Student: The site on the bacterial hydrogenase maturation factor HypB poses a chemical problem: an isoleucine-rich helix face lies among charged residues and loops with exposed backbone. How does a minibinder cover the greasy part while satisfying the polar groups around it?

The target sequence is: MCVTCGCHSDAVKIGGIDYTFPAVTQPALGAHAASTEARRIVQIERDILSKNDAEAEANRAFFRANGIMSVNLVSSPGSGKTTLLVRSVADLMPMIPVAVIEGDQQTSNDAERIRATGAPALQINTGRGCHLDSHMVARALPLLAPRPQSYLFIENVGNLVCPSAFDLGEGARAVVISVTEGEDKPVKYPDMFASADVVLVNKIDLLPHLSFDVAALEGSVRKVNRRAEILKVSATTGAGLENWYGWLAARRAALLA

The starting binder is: NPYVEMVRALYEDYAPQNPDVREFLEKMIGIAEDVARAKEENGGRLSDEDFERFLARTADVMIDILKKVGGEYLSMLYHVLRIMVSLITSQ

Predicted starting complex, target first:
């Protein structure tokens, strides 16, 4: 697909095979979309997602009852999501309890980097799966036992397609995109960006070396999402992180009120 | 066929975990192989009749497994559904 820029790995892997998921809804079914069998397929898709949503609501009730501000972090690979998470955990945990659920298709240095912060962390091996679902989160919660009134960061598998359909019961969804990616990614992946509560534009320290147009990115986000905060940050330099932490604190305060 | 290989890869990961899931994935591999064969015999595409028949077979197998398994398999089932629709609808 795109091999000439920093927007690598938009495809998903199953069995070592890369592919882009088409929607299973009416456009994928074409002229057959009104048939009885096509409607059965659409209903089956709805039933699967509805079962996830029911368990997601149980997770949400648990977070609400315990005052846990849960954040689902999603991105493409190479966005700097894990570096941003590690930095955020290290900065926040001296002041407020922090726990991490990490979705990973394989053991990686990223899991070790999160553990090195000293925060309670649980890795969910998604196997060949390209996203977390509400059931995986539900099973992790009693094992991780996040403290009341804490932050819970859920680091999703790094792609912009698979995670969009699966509500985890999170209190907020954060989409991480770096200035090394394309400004038009929000319109290329509208379901993911439409679901975001905050868009974190990472790696802004690289802007002097790039022709990336931040205003164009912001415009693309606004074509699909009029509500999300857009925050410009650098995980490595710390630039803009005070706005990210302020956003988290405001959301946590609202949850606790 | 890459879609057939995707379903086979899911079989390797999930079939040892649950006999109902094993049976489901064996049925889906069979359908996927039948779709691939029907396409080869018809210039890379399905007739309208085969298209409807393979959707019906896929739907029947999906409905059956959804009665038998819980939330731990939902993401796998979602991927199988999308793989099968992609296989049936592709040229």
């Amino acid at each position: 697909m795109c091999v000439t820029c920093g927007c690598h790995s938009d495809a998903v892997k199953i069995g070592g095979i890369d592919y882009t998921f088409p929607a299973v809804t009416q456009p994928a079914l074409g002229a057959h979309a009104a048939s009885t069998e096509a409607r059965r397929i659409v209903q089956i898709e709805r039933d699967i997602l509805s079962k996830n949503d029911a368990e997601a609501e149980a997770n949400r009730a648990f977070f609400r009852a315990n005052g846990i501000m849960s954040v689902n972090l999603v991105s493409s690979p190479g966005s700097g999501k894990t570096t941003l998470l590690v930095r955020s955990v290290a900065d926040l945990m001296p002041m407020i309890p922090v726990a991490v659920i990490e979705g990973d298709q394989q053991t990686s240095n990223d899991a070790e980097r999160i553990r090195a912060t000293g925060a309670p962390a649980l890795q969910i091996n998604t196997g060949r799966g390209c996203h977390l679902d509400s059931h995986m989160v539900a099973r992790a919660l009693p094992l991780l036992a996040p403290r009341p009134q804490s932050y819970l960061f859920i680091e999703n598998v790094g792609n912009l397609v698979c995670p969009s359909a699966f509500d985890l019961g999170e209190g907020a969804r954060a989409v991480v995109i770096s200035v090394t990616e394309g400004e038009d990614k929000p319109v290329k992946y509208p379901d993911m960006f439409a679901s975001a509560d905050v868009v974190l534009v990472n790696k802004i320290d690289l802007l002097p070396h790039l022709s990336f147009d931040v205003a164009a990115l912001e415009g693309s986000v606004r074509k699909v999402n009029r509500r999300a905060e857009i925050l410009k940050v650098s995980a490595t330099t710390g630039a803009g992180l005070e706005n990210w932490y302020g956003w988290l604190a405001a959301r946590r305060a609202a949850l606790l009120a | 066929n890459p879609y057939v290989e995707m379903v086979r890869a899911l079989y390797e990961d999930y079939a040892p975990q649950n006999p109902d899931v094993r049976e489901f994935l064996e049925k889906m591999i069979g359908i996927a192989e039948d779709v691939a064969r029907a396409k080869e015999e018809n210039g890379g595409r399905l007739s309208d009749e085969d298209f409807e028949r393979f959707l019906a077979r896929t739907a029947d197998v999906m409905i059956d497994i959804l009665k038998k398994v819980g939330g731990e398999y939902l993401s796998m089932l979602y991927h199988v559904l999308r793989i099968m629709v992609s296989l049936i609808t592709s040229q």

Tutor: Initially, binder helices 3 and 4 cover the target's Ile41, Ile44 and Ile48, while helix 1 reaches its Arg128 loop. Every structure and binding effect here is computed, not measured. Each mutant is compared with the parent sequence, the best binder so far.

Student: True or false: Pro2 to Phe with Ser86 to Tyr would cost the binder some binding.

Tutor: False; predicted binding is retained. Pro2 and Ser86 only graze the target. Phe2 lies against its Ile17 and Tyr19, and Tyr86 against its Phe21, Pro22 and Ala28. The added surface brings no clear benefit, so the parent stays.

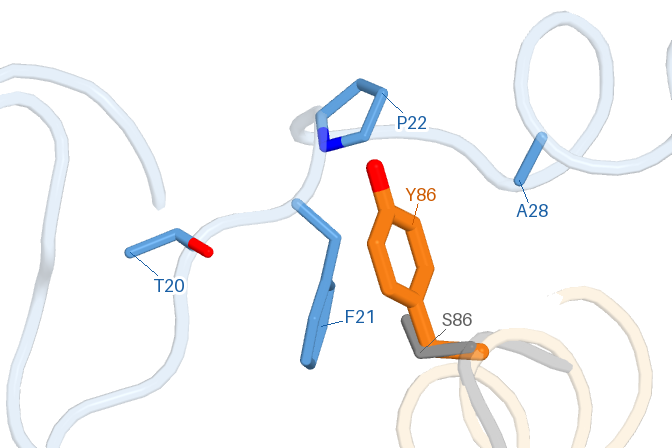
Ser86 to Tyr near target Phe21, Pro22 and Ala28, with the old side chain gray, the new one orange and target residues blue. Dashes in these pictures mark polar contacts in a single prediction; only those that persist from model to model count as bonds in the text.

Student: Do Tyr14 to Phe and Glu52 to Asp tighten or loosen the complex?

Tutor: Neither; the modelled complex is about as tight. Phe14 gives up a faint contact with target Thr126. The shorter Asp52 keeps the hydrogen bond to target His32, loses the one to Ser35 and sits near the like-charged Glu37. Binder Ser75 also loses its bond to target Asp133. These losses appear tolerable.

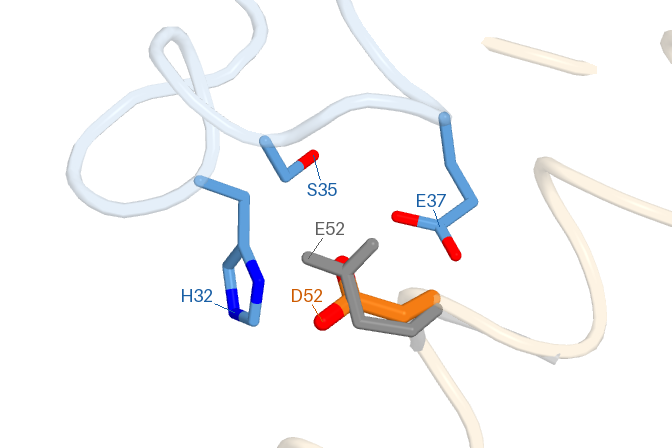
Glu52 to Asp, with target His32, Ser35 and Glu37.

Student: Is Met62 to Phe with Ile63 to Glu favourable or unfavourable?

Tutor: Neither; it looks neutral in the prediction. Both positions still touch target Ile44, while Phe62 also reaches Ile48 and Glu63 forms a salt bridge with Arg40. Binder Asp60 already pairs with that arginine, so another acid may add little.

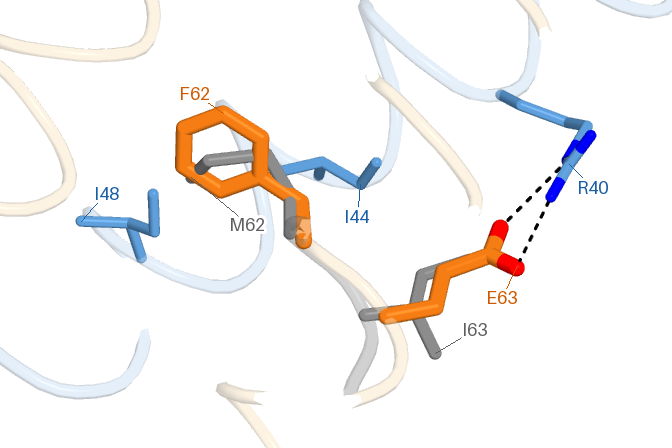
Ile63 to Glu and Met62 to Phe, with target Arg40, Ile44 and Ile48.

Student: Which better describes Arg82 to Tyr with Val85 to Leu: stronger than the parent, or weaker?

Tutor: Neither; it is predicted to bind equivalently. Arg82 hydrogen-bonds to the backbone of target Phe21 and Pro22. Tyr82 rests against those residues and bonds instead to Tyr19, Thr25 and Glu45. Leu85 gains a firmer contact with target Ile41, but binder Leu55 loses its own, so these look like trades.

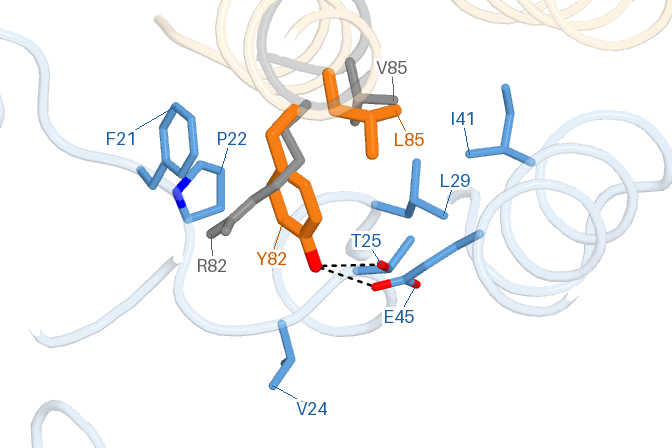
Arg82 to Tyr and Val85 to Leu, with target Phe21, Pro22, Thr25, Ile41 and Glu45.

Student: Weaker or stronger: the binder with Thr58 to Val and Glu72 to Gln?

Tutor: Neither, by prediction. Val58 meets target Ile41 as the similarly shaped threonine does, and Gln72 stays against target His135. Neither the hydroxyl nor the charge seems essential.

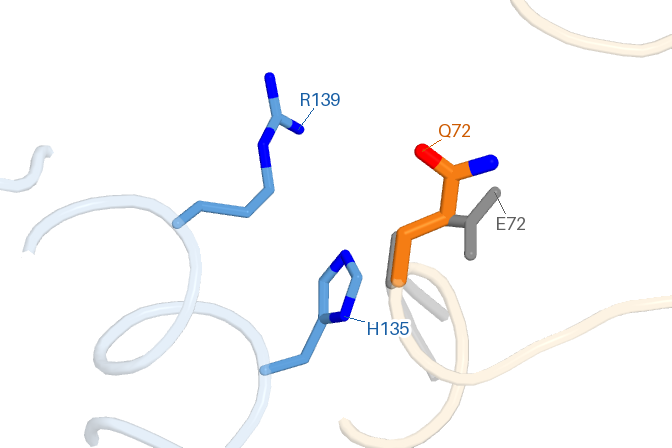
Glu72 to Gln, with target His135 and Arg139.

Student: With Glu12 to Lys and Ser86 to Glu, would the complex be more or less stable?

Tutor: About equally stable in the model. Glu12 only brushes target Arg128, and Lys12 has no lasting partner. Position 86 swaps a glancing contact with target Pro22 for one with Ala28. Binder Asp48 and Glu52 lose their bonds to target His32, suggesting those are dispensable.

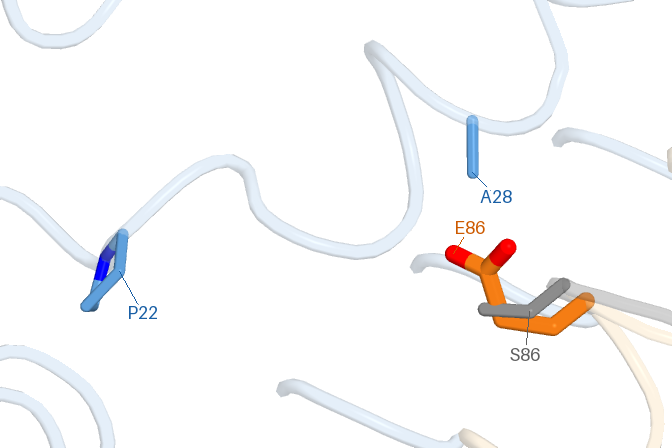
Ser86 to Glu, with target Pro22 and Ala28.

Student: True or false: Ala9 to Ser with Glu12 to Phe would cost some binding.

Tutor: False; computed binding holds about level. Ser9 sits against target Arg128 as alanine does, and Phe12 remains marginal. Binder Asp13 gains a hydrogen bond to that arginine's backbone, without evident benefit.

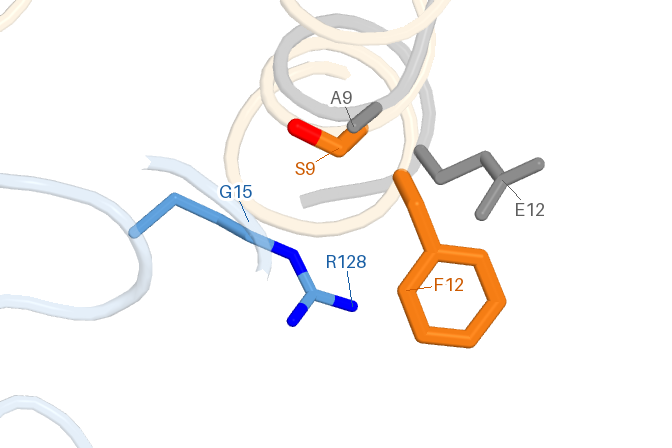
Ala9 to Ser and Glu12 to Phe, with target Gly15 and Arg128.

Student: Do Ala56 to Lys and Arg82 to Tyr tighten or loosen the complex?

Tutor: Neither, as modelled. Lys56 keeps alanine's contact with target Glu37 but brings positive charge near Arg40. Tyr82 spreads along the target loop from Phe21 to Thr25, replacing arginine's hydrogen bonds with ones to Glu45 and the Ala23 backbone. Again, a mutant with this tyrosine merely matches the parent.

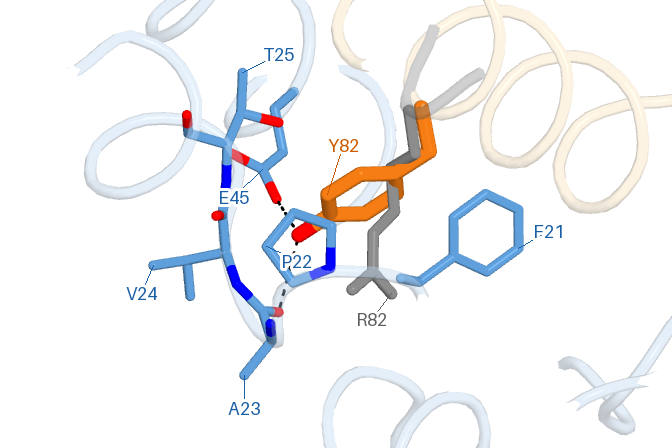
Arg82 to Tyr, with the target's Phe21 to Thr25 stretch and Glu45.

Student: Is Ala59 to Glu with Leu66 to Val favourable or unfavourable?

Tutor: Neither; the predicted effect is neutral. Ala59 simply touches target Arg40, whereas Glu59 forms a salt bridge with it, reaches Ile44 and bonds to the Ile41 backbone. Val66 keeps target Ile48 and adds Lys51. Binder Glu52 loses its bonds to target His32 and Ser35, and extra charge pairing at Arg40 again brings no net gain.

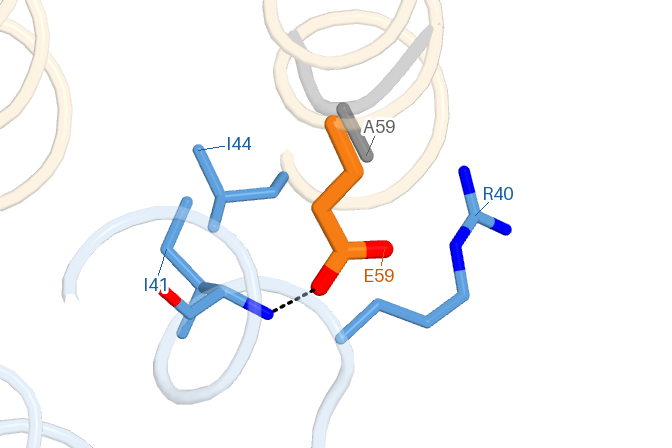
Ala59 to Glu, with target Arg40, Ile41 and Ile44.

Student: Is the mutant with Asp34 to Glu and Phe51 to Val a stronger binder or a weaker one?

Tutor: Neither; it is expected to bind equivalently. Position 34 has no stable target contact either way. Val51 still meets target His32, so a ring seems unnecessary there. The binder's hydrogen bonds to His32 disappear, while its Thr89 gains one to the target's Ala28 backbone.

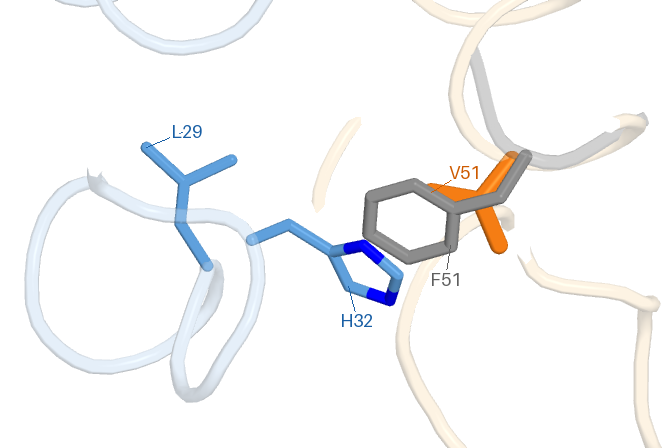
Phe51 to Val, with target Leu29 and His32.

Student: Weaker or stronger: Ala59 to Ser with Glu72 to Gln?

Tutor: Neither, in the computation. Ser59 keeps alanine's contact with target Arg40, while Gln72 now only skims target His135. Both positions seem permissive. The starting binder is still the parent.

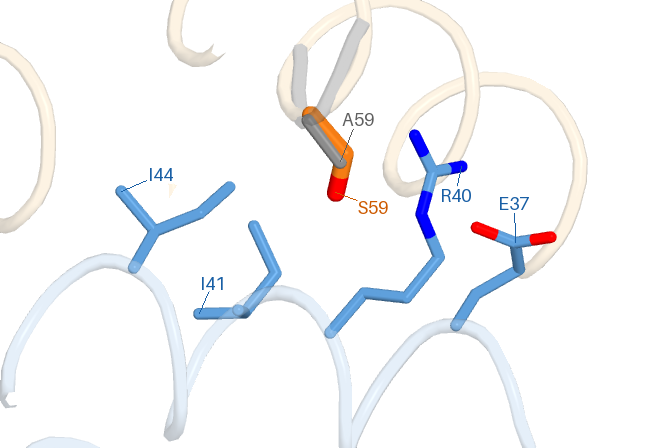
Ala59 to Ser, with target Glu37, Arg40, Ile41 and Ile44.

Student: With His79 to Met and Arg82 to Gln, would the complex be more or less stable?

Tutor: More stable, the model predicts, and this becomes the parent sequence. His79 touches target Ile14, whereas Met79 settles against Phe21, Gly129 and Cys130. Gln82 stays beside target Phe21, exchanging arginine's hydrogen bonds for ones to Tyr19, Thr25 and Glu45. Binder Ser75 also gains contact with target His131.

Flexible, nonpolar methionine may fit this loop better than a rigid ring. Tyr82 makes bonds similar to glutamine's without a gain, which hints at Met79, but neither substitution is isolated.

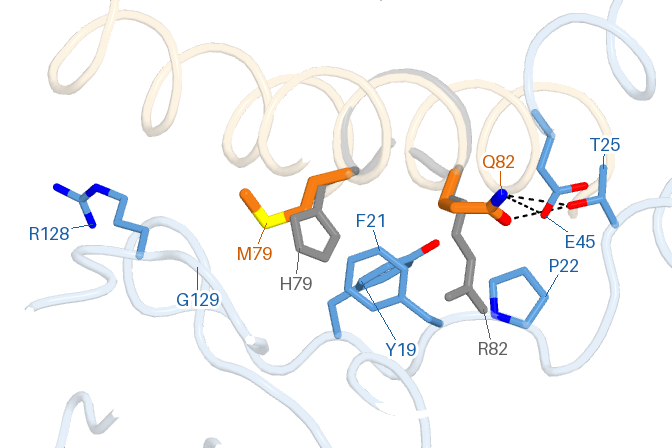
Arg82 to Gln and His79 to Met, with target Tyr19, Phe21, Thr25, Glu45 and Gly129.

Student: True or false: Ala9 to Gln with Gly71 to Thr would cost some binding.

Tutor: False; it gains predicted binding, and both substitutions join the parent. Ala9 rests against target Ile14 and Arg128; Gln9 stays on Arg128 and adds a hydrogen bond involving backbone. Gly71, in the loop before helix 4, hardly reaches the target, but Thr71 hydrogen-bonds to its Glu55 and His135. Binder Leu81 and Val85 pick up target Val24, although Gln82 loses its bond to Thr25. New polar anchors at separate spots plausibly explain the gain, though their shares are unknown.

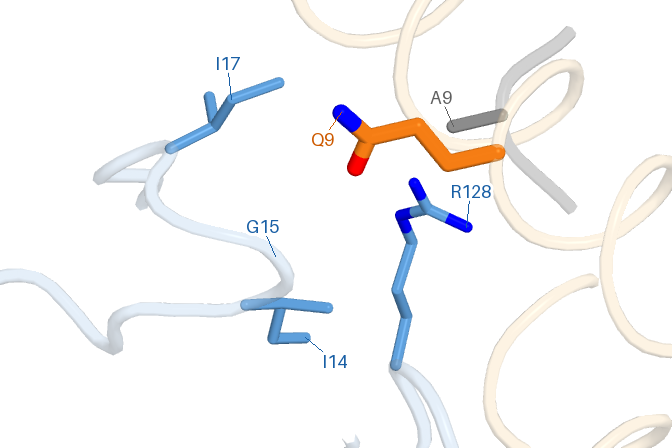
Ala9 to Gln, with target Ile14, Gly15, Ile17 and Arg128.

Student: Do Glu52 to Arg and Glu72 to Ala tighten or loosen the complex?

Tutor: Neither; the modelled strength is about the same, and the parent stays. Arg52 abandons the bonds to target His32 and Ser35 and lies against Glu37. Ala72 keeps little contact with target His135. New bonds from binder Tyr14 to target Thr126 and from Leu74 to Asp133 may compensate, but neither glutamate appears necessary.

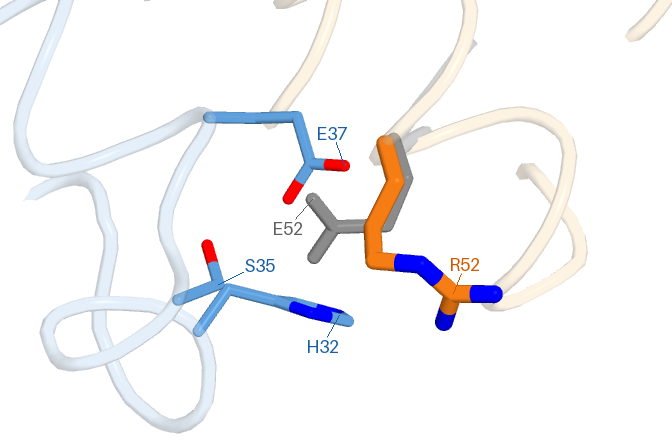
Glu52 to Arg, with target His32, Ser35 and Glu37.

Student: Is Thr71 to Ser with Met79 to His favourable or unfavourable?

Tutor: Unfavourable in the prediction, so it is not kept. Ser71 retains the hydrogen bond to target Glu55 but only touches His135. His79 meets target Cys130 and His131 in place of Gly129 and Cys130. The binder shifts on the target, and its Gln9 loses the bond with Arg128. Threonine's methyl may orient its hydroxyl, and histidine may fit the loop poorly; either could contribute.

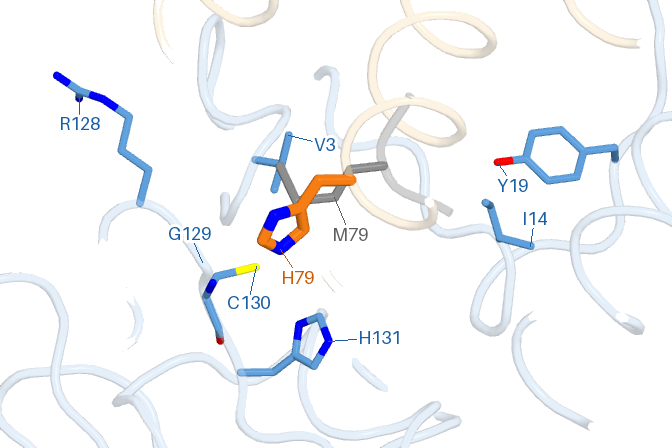
Met79 to His, with target Arg128, Gly129, Cys130 and His131.

Student: Is the mutant with Leu66 to Phe and Ser75 to Gly a stronger binder or a weaker one?

Tutor: A much weaker one, by prediction. Phe66 extends beyond target Ile48 to Asp47 and Lys51. Ser75 nestles against target His131 and hydrogen-bonds to Asp133, whereas Gly75 scarcely touches either. The Gln9 bond with target Arg128 goes too. Glycine removes a hydroxyl and tends to destabilize helices, making it a likely culprit. However, an earlier mutant tolerates losing the Asp133 bond, and the bulky Phe66 may share the blame.

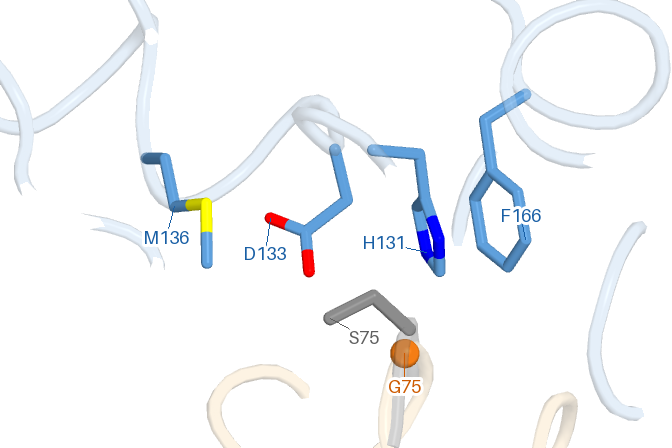
Ser75 to Gly, with target His131, Asp133, Met136 and Phe166.

Student: Weaker or stronger: Phe51 to Leu with Met79 to Phe?

Tutor: Far weaker, as computed. Leu51 still touches target His32. Phe79 leaves target Gly129 and presses against Arg128, Cys130 and His131. Around Arg128, binder Glu12 loses its salt bridge and Gln9 and Asp13 lose their backbone bonds, though Gln9 forms a different hydrogen bond. Since valine is tolerated at 51, I suspect the ring at 79 disturbs this loop.

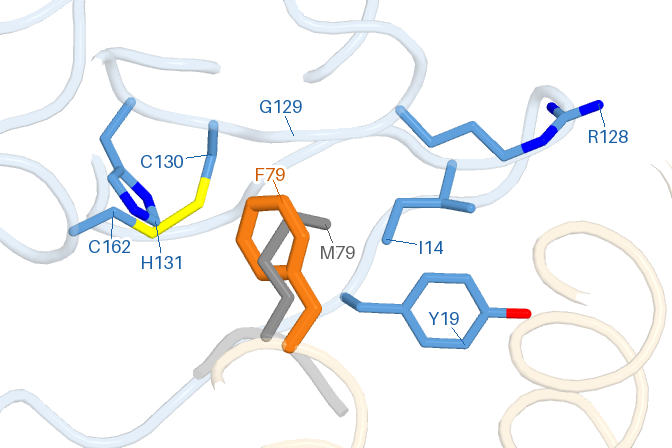
Met79 to Phe, with target Arg128, Gly129, Cys130 and His131.

Student: Which design is best overall?

Tutor: The one carrying Ala9 to Gln, Gly71 to Thr, His79 to Met and Arg82 to Gln. It is predicted to bind far better than the start, with a confidently modelled interface.

Its sequence is: NPYVEMVRQLYEDYAPQNPDVREFLEKMIGIAEDVARAKEENGGRLSDEDFERFLARTADVMIDILKKVGTEYLSMLYMVLQIMVSLITSQ

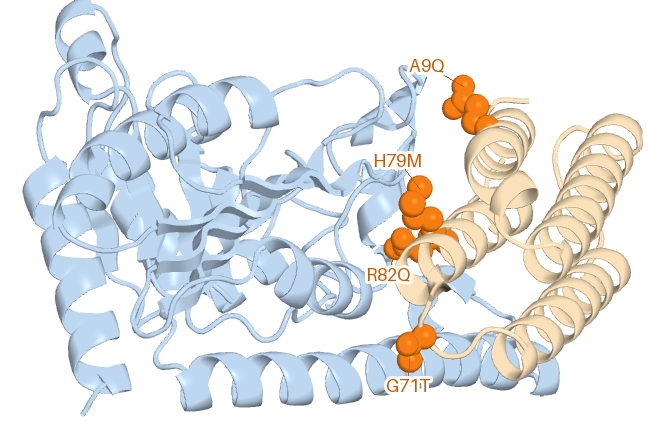
The final complex, with the target pale blue, the binder pale orange and side chains that differ from the start as orange spheres.

Student: What does this target want from a binder?

Tutor: The predictions favor nonpolar cover for its Ile41, Ile44 and Ile48, supplied by binder residues including Leu55, Met62, Leu66, Leu74 and Leu81, with Tyr78 also hydrogen-bonding to target Glu45.

Beside that core, they favor flexible Met79 against target Gly129 and Cys130, with Gln82 beside Phe21. They also favor polar anchors: Gln9, Glu12 and Asp13 around target Arg128, Thr71 bonding to Glu55 and His135, and small Ser75 at Asp133.

Extra acids near target Arg40 and added aromatic surface at the edges bring no clear predicted gain, and the bonds to His32 seem expendable. The changes to avoid, each seen only in a pair, are a ring at binder position 79, serine at 71, and glycine at 75 with phenylalanine at 66.